A binder for this site has to grip a largely helical surface where acidic and basic side chains sit among small hydrophobic patches. Any polar group it buries gives up water and needs a new partner. The target is a rosid protein containing an AMP-binding enzyme C-terminal domain, and the binder is an antibody Fv. Structures and outcomes alike come from computer prediction, with no assay behind them.

Target sequence: MQVPPAELEHLLHTNPEIDDVAVVPYPDEEAGQIPMAFVVRKPGSNITAAQVMEFVAEQVSPYKKIRRVSFINSIPKSPSGKILRRELVAYALSNGSSKL

Starting antibody: VH: QVQLTESGPGLVAPSQSLSITCTVSGFSLSINAVHWVRQPPGKGLEWLVVILIGDETEYNSALKSRLSISKDNSKSQVFLKMNSLQTDDTAMYYCARGKSLNYWGQGTTLTVSS VL: DIELTQSPATLSVTPGDSVSLSCRASQSIDSNLHWYQQKSHESPRLLIKYASTLLSGIPSRFSGSGSGTDFTLSINSVETEDFGMYFCQQSDSMPLTFGGGTKLEIK

Heavy and light chain residues carry H: and L:, target residues have no prefix, and numbering is sequential along each chain. The heavy loops initially meet E7, L11, T14 and the stretch from E58 to K64, while L:Y50 rests against E54 and E58. Each variant is made from the best so far, the working design, and compared with it.

H:K99 lies against E58, hydrogen bonds to it through its own backbone, and also bonds to the backbone of V60. Is the variant with K to M at position H:99 a poorer binder? No, it is predicted to be a better one, and it becomes the working design. Methionine keeps the E58 contacts and gives up the V60 bond, while L:N32 reaches K65 and L:M94 meets P62. A long, unbranched side chain apparently serves here without a charge.

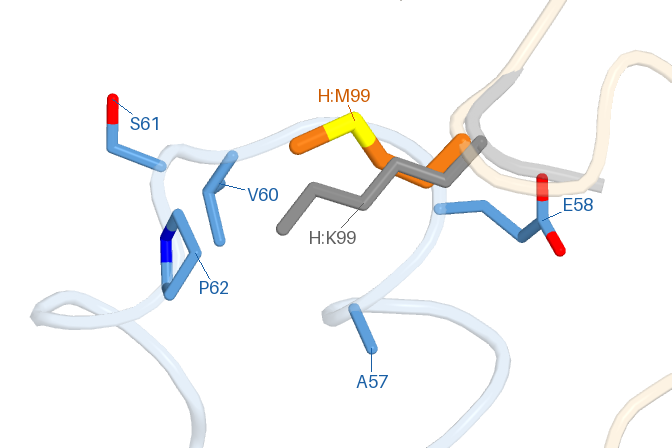
K to M at H:99 beside E58, V60 and P62, with the old side chain gray, the new one orange and target residues blue. The close-ups each come from a single predicted structure, whose polar contacts are dashed; the text goes by what most predictions agree on, which may be fewer bonds.

The next variant combines I to L at H:31, N to Y at H:32, I to R at H:53 and S to D at L:91. H:I31 touches T14, H:N32 bonds to Q59, and L:S91 grazes P62 and K65. H:I53 covers E7, L11, Q59 and V60, pairing backbones with Q59. Is binding better or worse? Far worse, the model says. H:L31 and H:Y32 find no steady contact, and H:R53 manages only a hydrogen bond to Q59. L:D91 forms a salt bridge with K65, which probably cannot repay the lost hydrophobic cover.

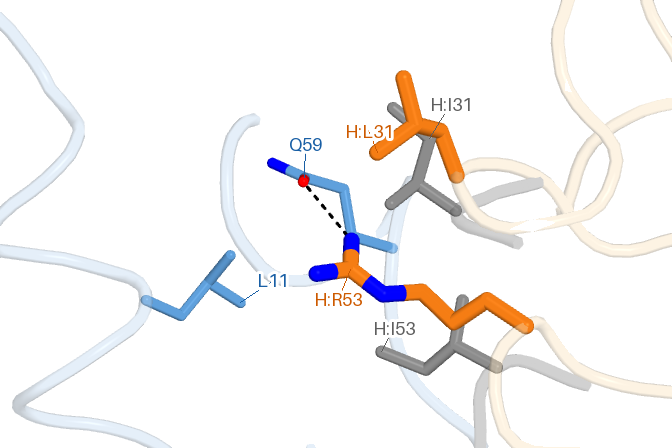
I to R at H:53 and I to L at H:31 near L11 and Q59, with the old binder laid onto the new pose.

Suppose we make I to V at H:31, L to W at H:52, N to D at H:102 and N to Y at L:32. The old residues respectively touch T14, cover V60 and S61, brush E58 and bond to K65. Would the binder be poorer? No, it is predicted to be about as good, so the working design stays. H:V31 adds L11 and H:W52 adds Q59, but H:D102 has no steady contact, the K65 bond disappears and H:I53 loses its backbone pairing. Gains and losses may cancel.

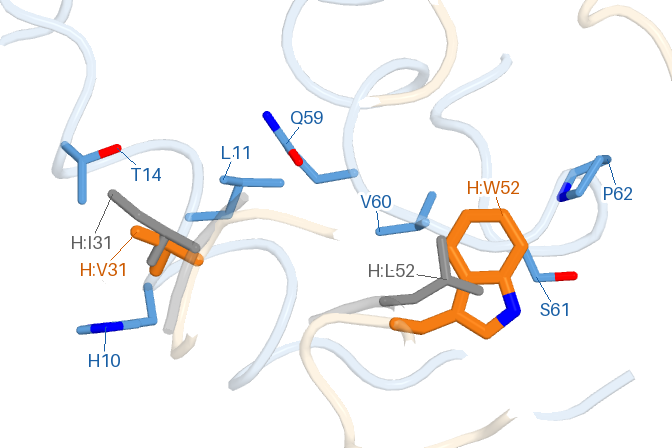
L to W at H:52 and I to V at H:31, shown with L11, T14 and Q59 through P62.

H:G98 only skims E58 and Q59. How does G to R at H:98 look for binding? Poor: predicted binding deteriorates. Arginine lies against both residues without forming a salt bridge to E58, and H:I53 loses its hold on Q59. The extra bulk seems to disturb a close fit.

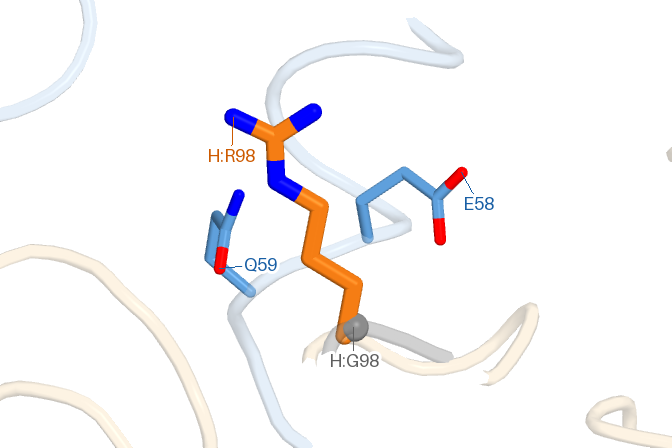
G to R at H:98 beside E58 and Q59.

Now take I to V at H:31, L to Y at H:52, G to S at H:98 and M back to K at H:99. The outgoing residues meet T14, V60 and S61, the edges of E58 and Q59, and E58, respectively. Does this weaken or strengthen the association? It strengthens it in the model, and all four mutations enter the working design. H:V31 spans H10, L11 and T14, H:Y52 extends to P62, and H:S98 touches E58 and bonds to Q59, though H:N32 loses its own Q59 bond. H:K99 keeps the backbone bonds to E58, despite sitting near the like charge of K65. Broader packing and a compact polar group are plausible reasons, but no single mutation can take the credit.

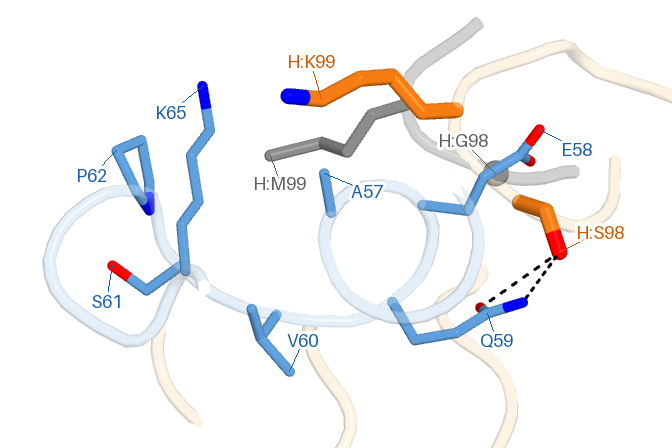
M to K at H:99 and G to S at H:98, shown with A57 through P62 and K65.

With H:K99 again holding E58 through its backbone, does V in place of K at H:99 gain or lose affinity? It loses predicted affinity. Valine still touches E58, but the backbone bonds to it from H:99 and H:S100 vanish. Since methionine preserves them, valine's short, branched shape is a likelier cause than the missing charge.

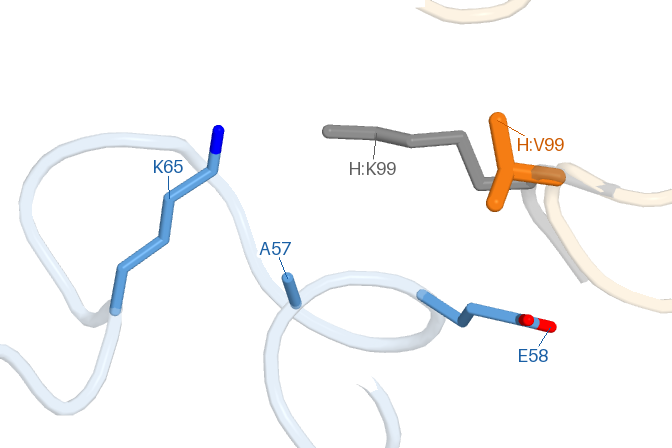
K to V at H:99 with A57, E58 and K65.

L:Y50 rests against E54 and E58 and hydrogen bonds to the latter. Is the variant with Y to G at L:50 a poorer binder? No, it is computed to be roughly equivalent, and tyrosine stays. Glycine makes no steady contact, but neighboring L:K49 forms a salt bridge with E58, which may compensate.

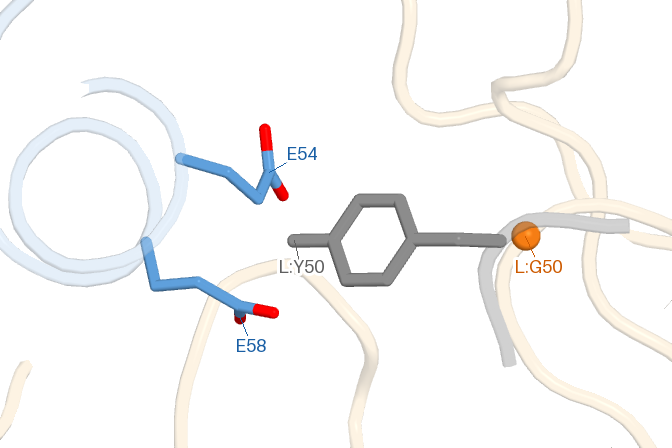
Y to G at L:50 opposite E54 and E58.

Next come S to D at H:30, V to T at H:31, Y to N at H:52 and Y to R at L:50. H:S30 grazes H10, H:V31 spans H10, L11 and T14, H:Y52 covers V60 through P62, and L:Y50 meets E54 and E58. Does that leave binding better or worse? Worse, by prediction. H:D30 and H:T31 keep similar contacts, H:N52 bonds to S61 but misses P62, and L:R50 touches only E54. More polar side chains may be a poor match for L11 and V60.

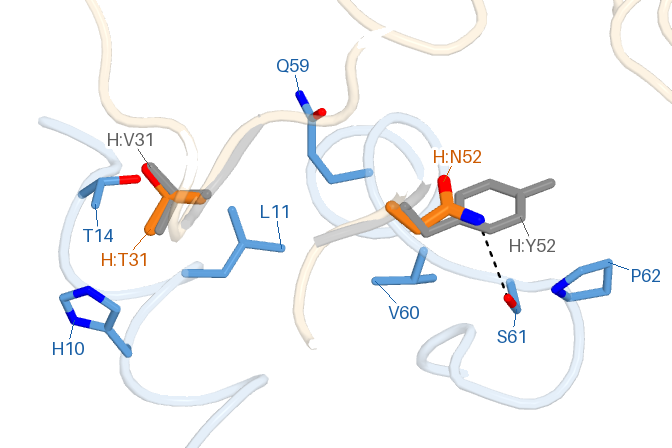
V to T at H:31 and Y to N at H:52, shown with H10, L11, T14 and Q59 through P62.

Suppose instead we make S to A at H:30, A to T at H:33, S to D at H:98 and Y to W at L:50. H:S30 brushes H10, H:A33 and H:S98 bond to Q59, and L:Y50 bonds to E58. Would the binder suffer? Yes, it is predicted to be much poorer. The Q59 bonds survive, but H:D98 puts a negative charge beside E58, and L:W50 touches that glutamate without bonding to it. H:A30 and H:V31 lose H10, and H:V31 also loses L11. Charge repulsion is one suspect among several.

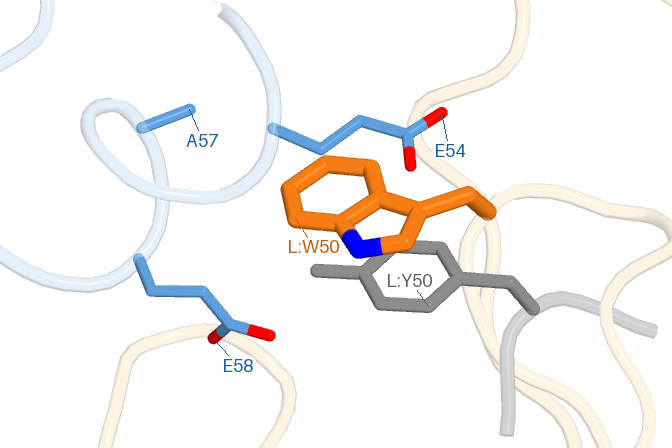
Y to W at L:50 with E54, A57 and E58.

H:V31 and H:Y52 cover their patches around L11 and V60, while H:K99 and H:S100 bond to E58. How do V to Y at H:31, Y to M at H:52, K to N at H:99 and S to K at H:100 look together? Very poor: modelled binding falls sharply. H:Y31 keeps the same partners, H:N99 bonds to the target backbone, and H:K100 forms a salt bridge with E58. H:M52 misses P62 and serine's hydrogen bonds are gone, but the contacts do not readily explain so large a drop.

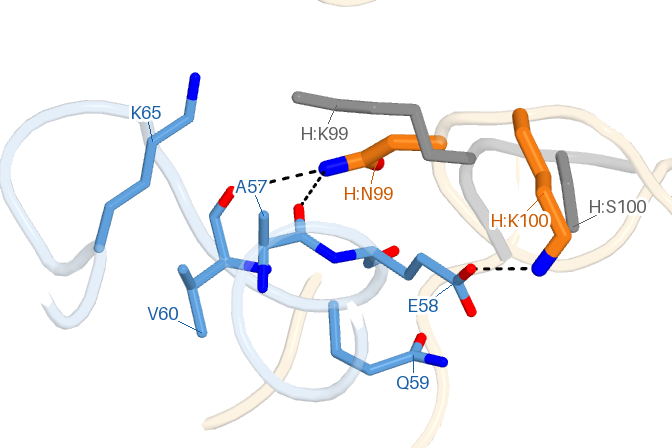
K to N at H:99 and S to K at H:100, shown with A57 through V60 and K65.

Back at the tyrosine facing E54 and E58, does Y to S at L:50 weaken or strengthen the association? Neither, in the prediction, so the working design stands. Serine has no steady contact, and L:K49 again pairs with E58. The ring appears dispensable when that lysine can step in.

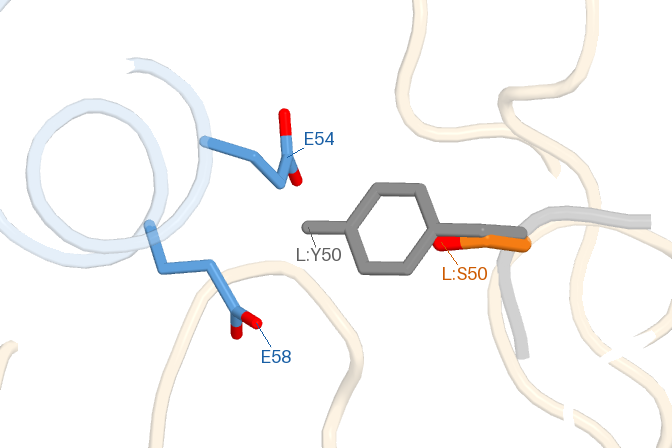
Y to S at L:50 opposite E54 and E58.

Consider V to I at H:31, Y to E at H:52, S to G at H:98 and N to D at H:102. These replace the valine over H10, L11 and T14, the ring over V60 through P62, the serine bonded to Q59, and an asparagine with no steady contact. Is affinity gained or lost? Predicted affinity drops heavily. H:I31 retains only T14, H:G98 loses the Q59 bond, and H:D102 remains out of touch. H:E52 bonds to the S61 backbone but misses P62, and placing its charge against V60 is probably costly.

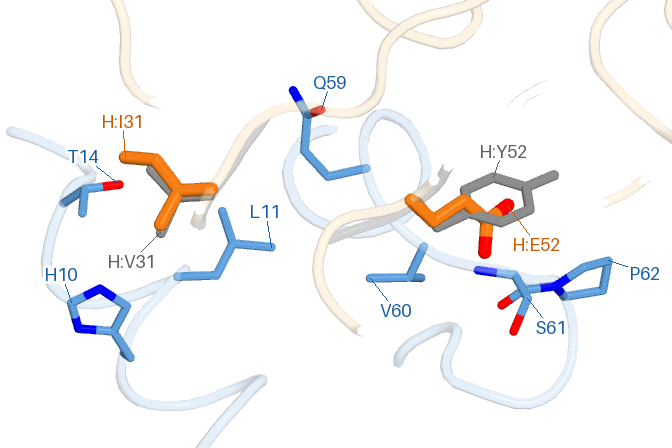
Y to E at H:52 and V to I at H:31, shown with H10, L11, T14 and Q59 through P62.

H:S100 bonds to E58 through both backbone and side chain. Is the variant with S to G at H:100 a poorer binder? Yes, according to the model. Glycine keeps only the backbone bond, while H:K99 loses its backbone pairing with E58 and H:S98 lets go of Q59. The serine probably steadies the loop as well as holding E58.

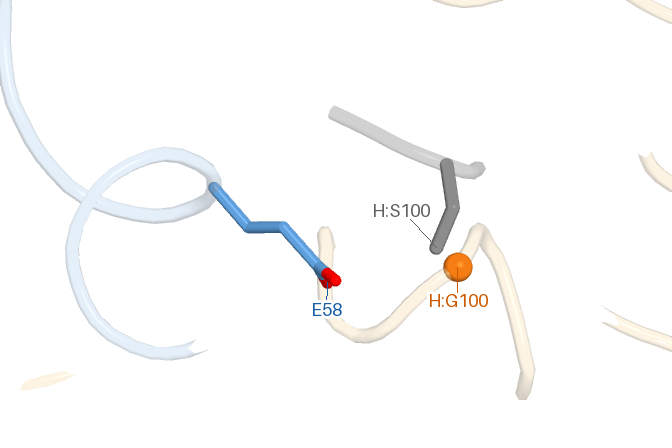
S to G at H:100 beside E58.

Another variant has Y to H at H:52, G to Q at H:54, E to L at H:56 and Y to K at L:50. The tyrosines cover V60 through P62 and the E54 and E58 pair, and H:G54 skims E7 and K64. H:E56 bonds to Y63 and forms a salt bridge with K64. Is binding better or worse? The prediction is far worse. The model cannot place the antibody reliably, so the new contacts are unknown. Leucine cannot make glutamate's polar bonds, which may contribute.

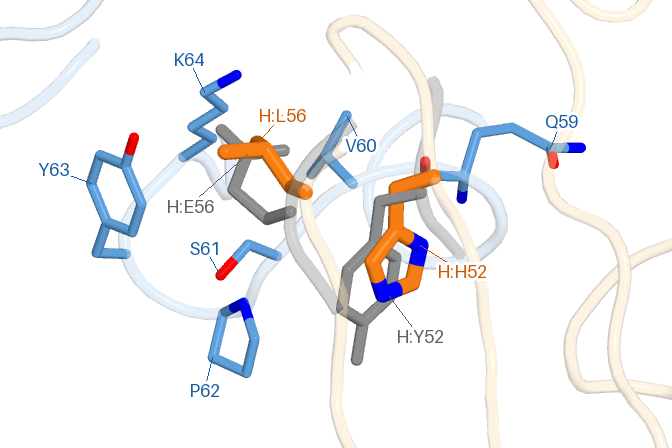
E to L at H:56 and Y to H at H:52 near Q59 through K64, with the variant laid onto the earlier design's pose.

H:S98 sits against E58 and bonds to Q59. Suppose it changes, S to Y at H:98. Would the binder be poorer? Yes, far poorer in the model. The ring touches both residues without bonding to Q59, and backbone bonds from H:A33 to Q59 and from H:K99 to E58 disappear. As with arginine, the space seems too tight.

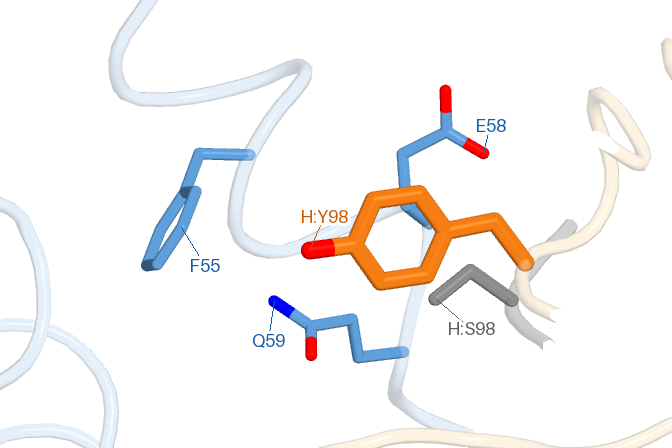
S to Y at H:98 with F55, E58 and Q59.

H:A33 and H:I53 hold Q59 through their backbones, H:Y52 covers V60 through P62, and L:D92 has no steady contact. How do A to Y at H:33, Y to L at H:52, I to K at H:53 and D to Q at L:92 look? Very poor: computed binding deteriorates greatly, and no trustworthy arrangement of the complex emerges. Crowding at Q59 and a charge facing L11 and V60 are possible causes, though neither is isolated.

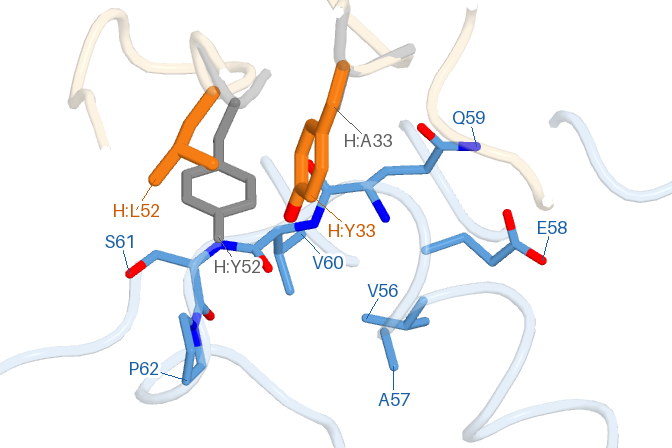
A to Y at H:33 and Y to L at H:52 near V56 through P62, with the variant laid onto the earlier design's pose.

The best design overall differs from the start by I to V at H:31, L to Y at H:52 and G to S at H:98. It is predicted to bind far better than the starting antibody, with a confidently modelled interface.

Final antibody: VH: QVQLTESGPGLVAPSQSLSITCTVSGFSLSVNAVHWVRQPPGKGLEWLVVIYIGDETEYNSALKSRLSISKDNSKSQVFLKMNSLQTDDTAMYYCARSKSLNYWGQGTTLTVSS VL: DIELTQSPATLSVTPGDSVSLSCRASQSIDSNLHWYQQKSHESPRLLIKYASTLLSGIPSRFSGSGSGTDFTLSINSVETEDFGMYFCQQSDSMPLTFGGGTKLEIK

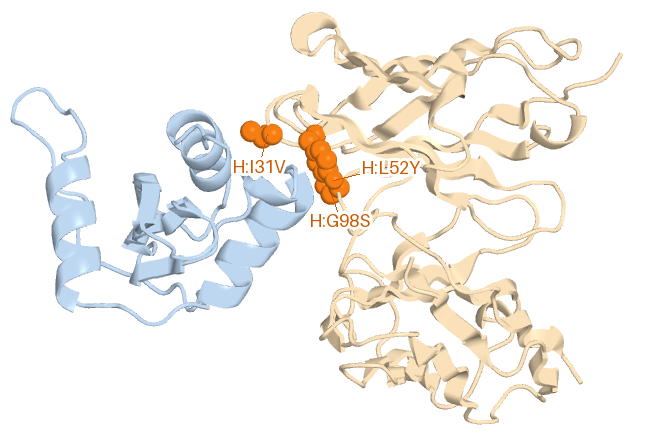
The whole final complex, with the target pale blue, the binder pale orange and side chains that differ from the start as orange spheres.

The predictions favor a close hydrogen-bonded grip on E58 and Q59, much of it through the backbones of H:33, H:53, H:99 and H:100. That grip is best served by a small residue at H:98, a long, unbranched lysine or methionine at H:99, and serine at H:100. Around it, the best design puts valine at H:31 over H10, L11 and T14, tyrosine at H:52 over V60 through P62, isoleucine at H:53 against L11 and V60, and glutamate at H:56 toward Y63 and K64. These flanking choices are less certain because they are only varied in groups. L:50 tolerates small replacements. The model disfavors bulk at H:98, valine at H:99, glycine at H:100, and combinations that bring charge to H:52 or H:53.